Mutating a nanobody against a PTS EIIB type-4 domain-containing protein

Target, a PTS EIIB type-4 domain-containing protein: MAISFLRIDDRLIHGQMAASWIGSSPCDGIVVVDDDAAANEIQKKVLLSILPSVKTWVFSISEATEKLPKVIESQKQYYVVVRSASALNRLAGQIPQLLKARSKVNVGPLSKRADAIAVNKGQSIVPEEIPAFRQLAGLGFSIEFRLLPDTVAVSWESVAKKLAG

Starting nanobody, numbered sequentially along the chain: QVQLQESGGGLVQAGGSLRLSCTTSGFNMRDHVLSWFRQAPGEEREFVGAIVIRYDITDYADSVKGRFTISRDNAKNTFYLQMNSLKTEDTAVYYCAAIPIYDGLRRGPYSYWGQGTQVTVSS

This is the structural model for those sequences.
Amino acid sequence: MAISFLRIDDRLIHGQMAASWIGSSPCDGIVVVDDDAAANEIQKKVLLSILPSVKTWVFSISEATEKLPKVIESQKQYYVVVRSASALNRLAGQIPQLLKARSKVNVGPLSKRADAIAVNKGQSIVPEEIPAFRQLAGLGFSIEFRLLPDTVAVSWESVAKKLAG
Amino acid sequence: QVQLQESGGGLVQAGGSLRLSCTTSGFNMRDHVLSWFRQAPGEEREFVGAIVIRYDITDYADSVKGRFTISRDNAKNTFYLQMNSLKTEDTAVYYCAAIPIYDGLRRGPYSYWGQGTQVTVSS
């Protein structure tokens, strides 16, 4: 499948993500899907500059609806990054092929918010995103919280059980 | 303690030039988005321009493109706004601001602000 990595990260791209994950699987390019970053020239320019040897695109969700089906059909390996579980739900709703193209979702490490709920070592989620994670899982996405490629993952199912108790 | 302080404001005739300085302390300029904003009386504060030293990025509001340039002197912990071809519409209080690069990617508010310096452009 042409999407080799699907990630939720509230910082979208940062150098530690590149050092940790690109070495673990092939990456011919990174597709960032985020309405705010697509509309903000400084954010866009920063995202395009973090990994200068890797082609990066920054799309709004509307642009991604047109572009991602072509990415899905490609022979190349792409990383796709969104800011939140809510954003991924919106994207999956516009692109029915996305789930079949990549069902496994990695969630990024840290939230800076004081009200964030710890879900794994060095990883947390914000409470208002809980419904969005439940919805993704209900659609059939396999959600995991894994800090580094070689570390223990925590599944959304495990997190959801703790939240129900 | 983080501090930003603007200087170089004043009265200038339309068509003239003025350079503002923002002297910083308590953080590494290279790891921040460094920006200029302005606010005219009765108006909302508006973005003027920004520099990201680490990635050699500049960006400017359309209203100032080609007339304003942001530069820096890392040894002095200072970044600048060179304002050329000034218009009466450029009259405002000018503020410098900074946010860590990755906090800006989270759409966070600017973390640090200067006190402001008045620029008045007379016709």

All structures and binding effects here are predictions from computer-modelled interfaces, not measurements.

1. Problem: The binder's V52, in CDR2, rests against target V46. Does V52→M hurt predicted binding? Solution: Yes, severely, so the starting design stays. The variant cannot be placed reliably on the target, leaving its contacts unknown. Methionine may be too long for the space valine fills.

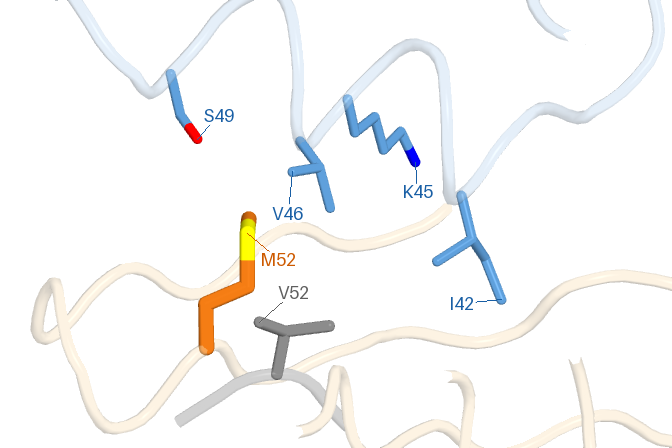
V52→M near target I42, K45, V46 and S49, with the old side chain gray, the new one orange and target residues blue. Each close-up shows one of several predicted models, with close polar atoms joined by dashes; the text counts only contacts that most of the models share.

2. Problem: The binder's R107, in CDR3, forms a salt bridge with target D36 and lies against the positively charged target R83. What's the verdict on R107→G? Solution: Favorable: predicted binding is stronger, and the mutation is kept. Glycine only grazes target Q43 and R83, while binder R106 gains a backbone hydrogen bond to R83. That bond and relief from charge repulsion probably outweigh the lost salt bridge.

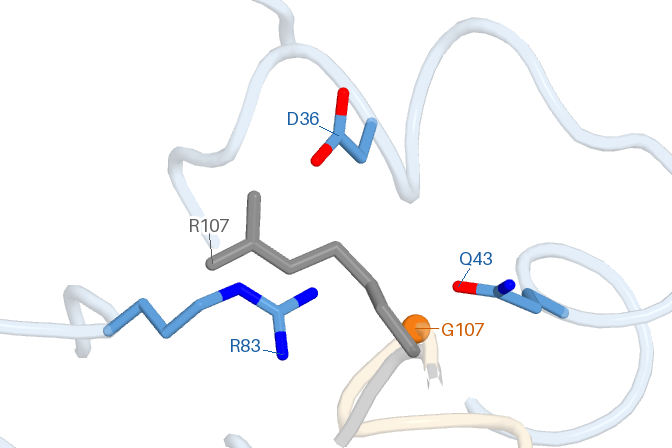
R107→G with target D36, Q43 and R83.

3. Problem: The binder's G108, in CDR3, makes no lasting contact with the target. Would you regret ordering G108→L? Solution: No, it improves predicted binding and is carried forward. Leucine makes no lasting contact either, so contacts do not explain the gain. Replacing flexible glycine may steady the loop.

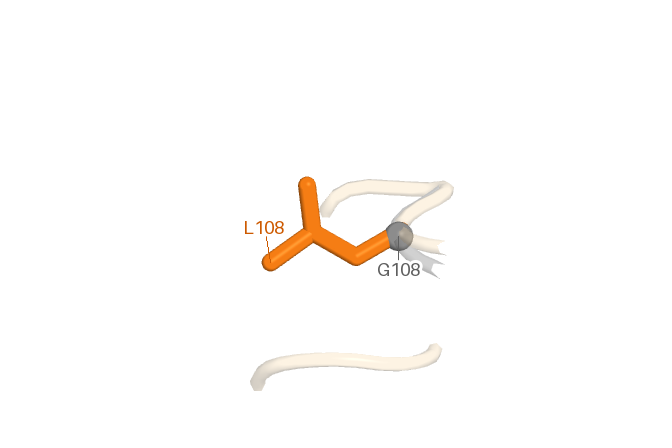
G108→L, with no target residue near enough to draw.

4. Problem: The binder's R106, in CDR3, forms a salt bridge with target D10 and a backbone hydrogen bond to R83. It also touches target R11 and lies near K112, both positive like itself. Which binds more tightly, R106→S or the best design so far? Solution: The best design so far, by prediction, so R106 stays. Serine merely brushes target D10, R11, R83 and S111. Arginine's bonds seem worth the nearby like charges.

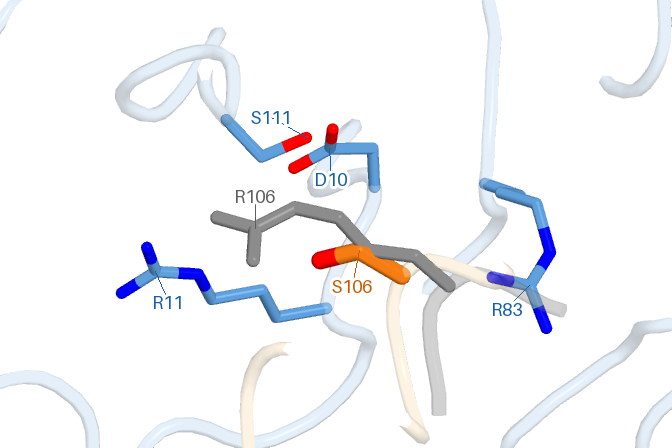
R106→S with target D10, R11, R83 and S111.

5. Problem: The binder's I57, in CDR2, sits against target K45 and V46. Does I57→V hurt binding? Solution: Yes, predicted binding weakens, and I57 stays. Valine touches target I42 and K45 but leaves V46. Binder V52 picks up target I42, and binder D59 meets target E41 but loses its salt bridge to K45. Removing one carbon appears to shift the neighboring contacts unfavorably.

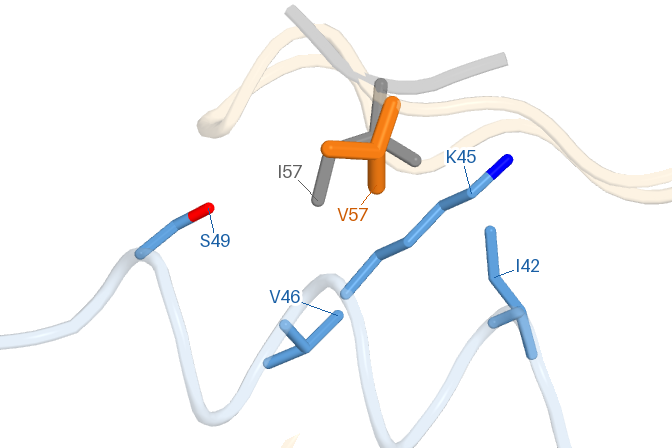
I57→V with target I42, K45, V46 and S49.

6. Problem: The binder's Y55, in CDR2, covers V46, S49 and I50 on a target helix. What's the verdict on Y55→N? Solution: Unfavorable: predicted binding is much weaker, so Y55 stays. No dependable bound arrangement emerges. Small, polar asparagine probably cannot replace an aromatic ring on this largely hydrophobic patch.

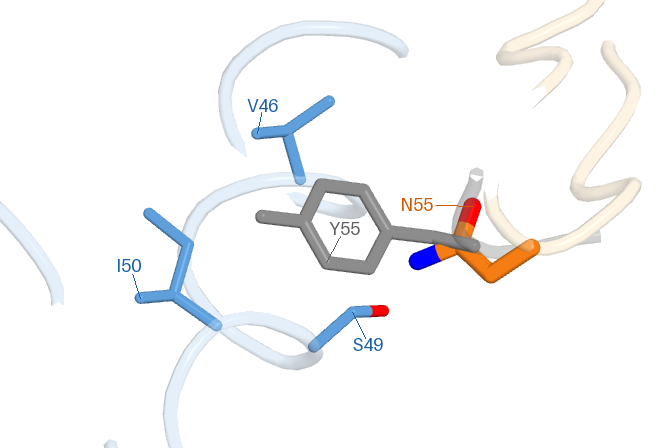
Y55→N laid onto the earlier design's pose, with target V46, S49 and I50.

7. Problem: The binder's Y102, in CDR3, leans on target R11 and H14 and hydrogen-bonds to the backbone of G15. Would you regret ordering Y102→L? Solution: Probably; predicted binding falls sharply, and the variant is dropped. Leucine retains only the R11 contact. It lacks the ring and hydroxyl that likely let tyrosine engage all three residues.

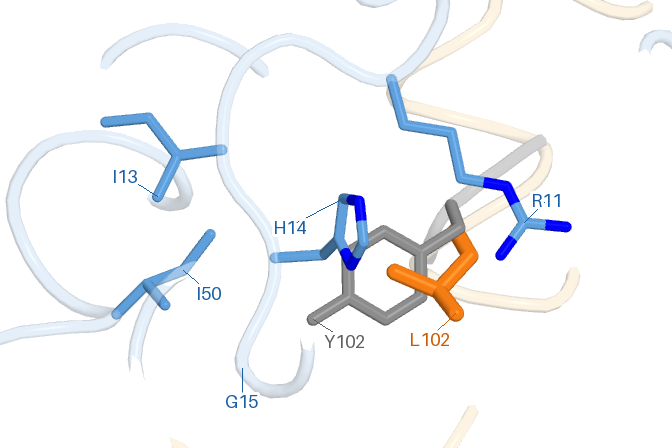
Y102→L with target R11, H14 and G15.

8. Problem: The binder's V33, in CDR1, touches target I42. Which binds more tightly, V33→W or the best design so far? Solution: The best design so far is predicted to, so V33 stays. Tryptophan spreads over target I42, Q43 and V46, and binder V52 reaches I42, but binder A50 and D59 lose their hold on it. The bulky ring may gain its contacts by displacing its neighbors.

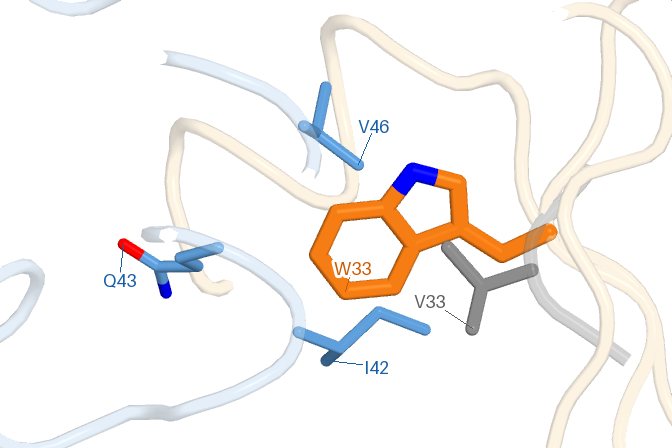
V33→W with target I42, Q43 and V46.

9. Problem: Return to binder Y102 and its contacts with target R11, H14 and G15. Does Y102→T hurt binding? Solution: Yes, the predicted loss is large, and Y102 stays. Threonine scarcely reaches target R11, and binder R106 no longer holds its charge close to R11. With both a hydrophobic and a small hydroxyl-bearing replacement faring badly, the site seems to need tyrosine's ring and reach.

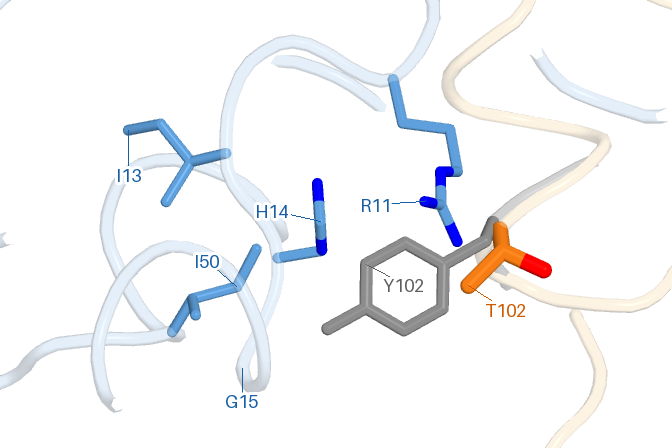
Y102→T with target R11, H14 and G15.

10. Problem: The binder's G104, in CDR3, hydrogen-bonds through its backbone to target Q43. What's the verdict on G104→F? Solution: Favorable: modelled binding is stronger, and the mutation joins R107→G + G108→L. Phenylalanine keeps the hydrogen bond and settles against target I42 and Q43, although binder V33 loses touch with I42. The ring probably buries helix surface that glycine cannot cover.

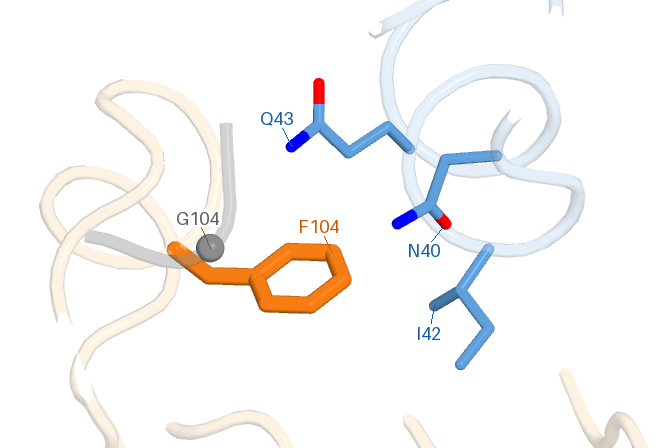
G104→F with target N40, I42 and Q43.

11. Problem: In the best design so far, binder L108 in CDR3 just grazes target K112. Would you regret ordering L108→I? Solution: Not really; predicted binding is about the same, and L108 stays. Isoleucine has no persistent target contact. Either side chain may restrain the loop, with its exact shape mattering little.

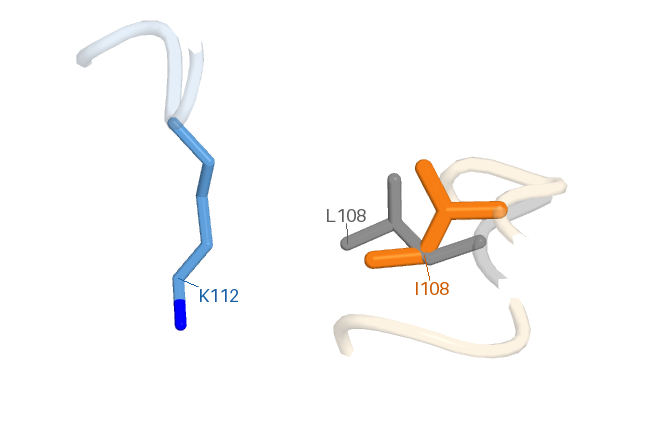
L108→I with target K112.

12. Problem: The binder's D103, in CDR3, forms a salt bridge with target K112. Which binds more tightly, D103→G or the best design so far? Solution: The prediction favors the best design so far, so D103 stays. Glycine loses the bridge, and binder Y102 loses target H14 and G15. Binder R106 also moves its charge away from K112, apparently too little compensation. Aspartate may both pair with lysine and position the loop.

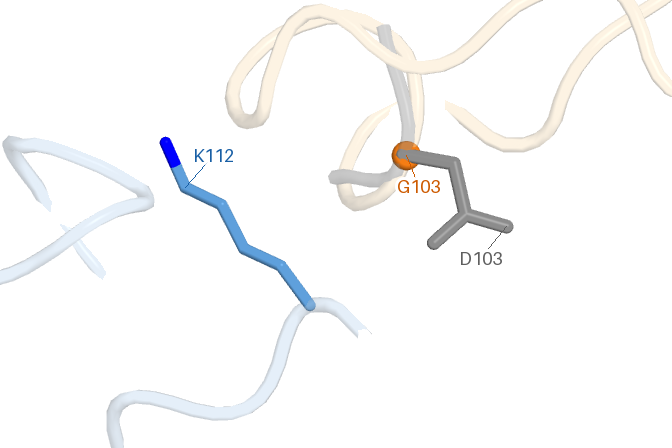
D103→G with target K112.

13. Problem: The binder's V52, in CDR2, still rests on target V46. Does V52→W hurt binding? Solution: Yes, computed binding is far weaker, and V52 stays. Tryptophan touches target V46 and I50, and binder I101 reaches V46. However, binder Y55 loses both target residues and binder I57 loses V46. As with methionine, the likely trouble is too much bulk in a tight space.

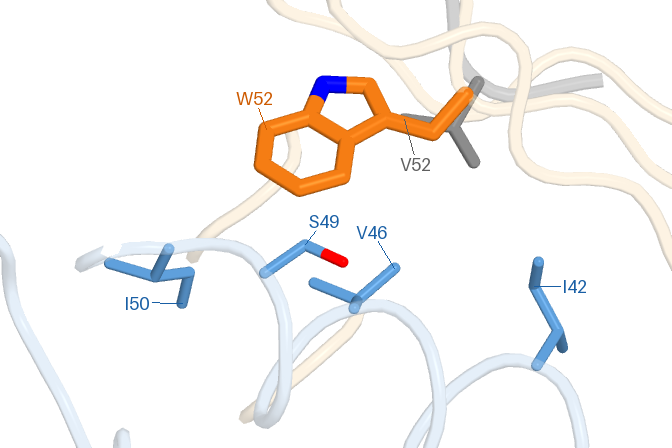
V52→W with target I42, V46, S49 and I50.

14. Problem: The binder's I57, in CDR2, lies against target K45 and V46. What's the verdict on I57→M? Solution: Unfavorable: predicted binding is weaker, so I57 stays. Methionine keeps both contacts and adds target I42, so the contacts do not explain the loss. Since valine also falls short, isoleucine's particular length and branching may fit best.

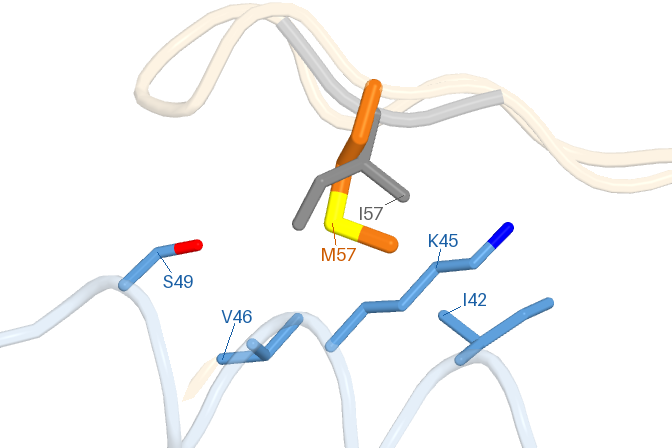
I57→M with target I42, K45, V46 and S49.

15. Problem: The binder's L105, in CDR3, nestles among target R11, Q43, V46 and L47, with a backbone hydrogen bond to R83. Would you regret ordering L105→F? Solution: Probably; predicted binding gets much worse, and L105 stays. Phenylalanine keeps all those partners except R11, but binder D103 loses its salt bridge to target K112, and binder R106 no longer rests on that lysine. The wider, rigid ring may push the loop out of position.

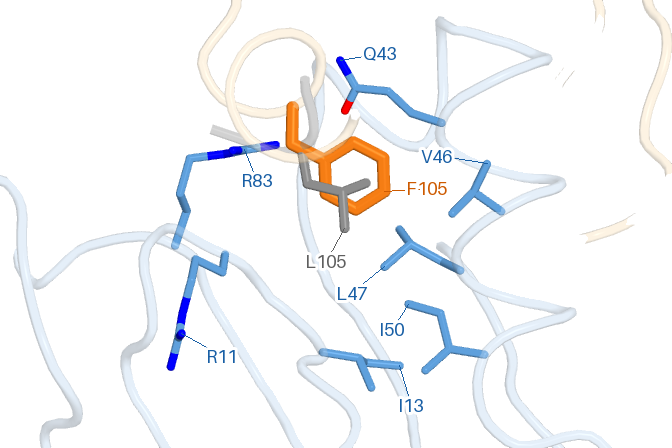
L105→F with target R11, Q43, V46, L47 and R83.

The best design overall carries G104→F + R107→G + G108→L. It is predicted to bind far better than the start, and its interface is modelled with confidence.

Final nanobody: QVQLQESGGGLVQAGGSLRLSCTTSGFNMRDHVLSWFRQAPGEEREFVGAIVIRYDITDYADSVKGRFTISRDNAKNTFYLQMNSLKTEDTAVYYCAAIPIYDFLRGLPYSYWGQGTQVTVSS

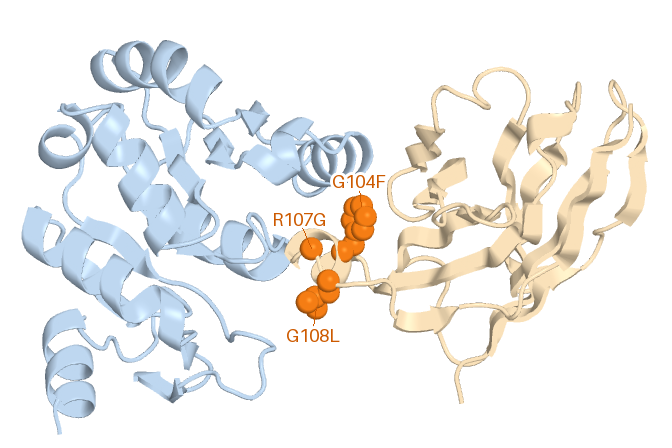
The final complex, with the target pale blue, the binder pale orange and side chains that differ from the start as orange spheres.

Along the target helix from E41 to I50, the predictions favor closely fitted hydrophobic side chains on the binder: compact V52, aromatic Y55 and F104, and branched I57 and L105. Framework F47 also meets target I42, while binder T58 and D59 hold target K45 through a backbone hydrogen bond and a salt bridge. Beside the helix, they favor binder Y102 spanning target R11, H14 and G15, acidic D103 opposite target K112, and basic R106 opposite target D10. Further along CDR3, glycine is preferred to arginine at 107, and leucine or isoleucine suits 108.

The predictions argue against extra bulk at binder positions 33, 52 and 105, against changing the shape of I57, and against trimming the two tyrosines or the charged residues at 103 and 106. Added contacts alone are a poor guide, because a larger side chain can cost its neighbors the contacts they already make.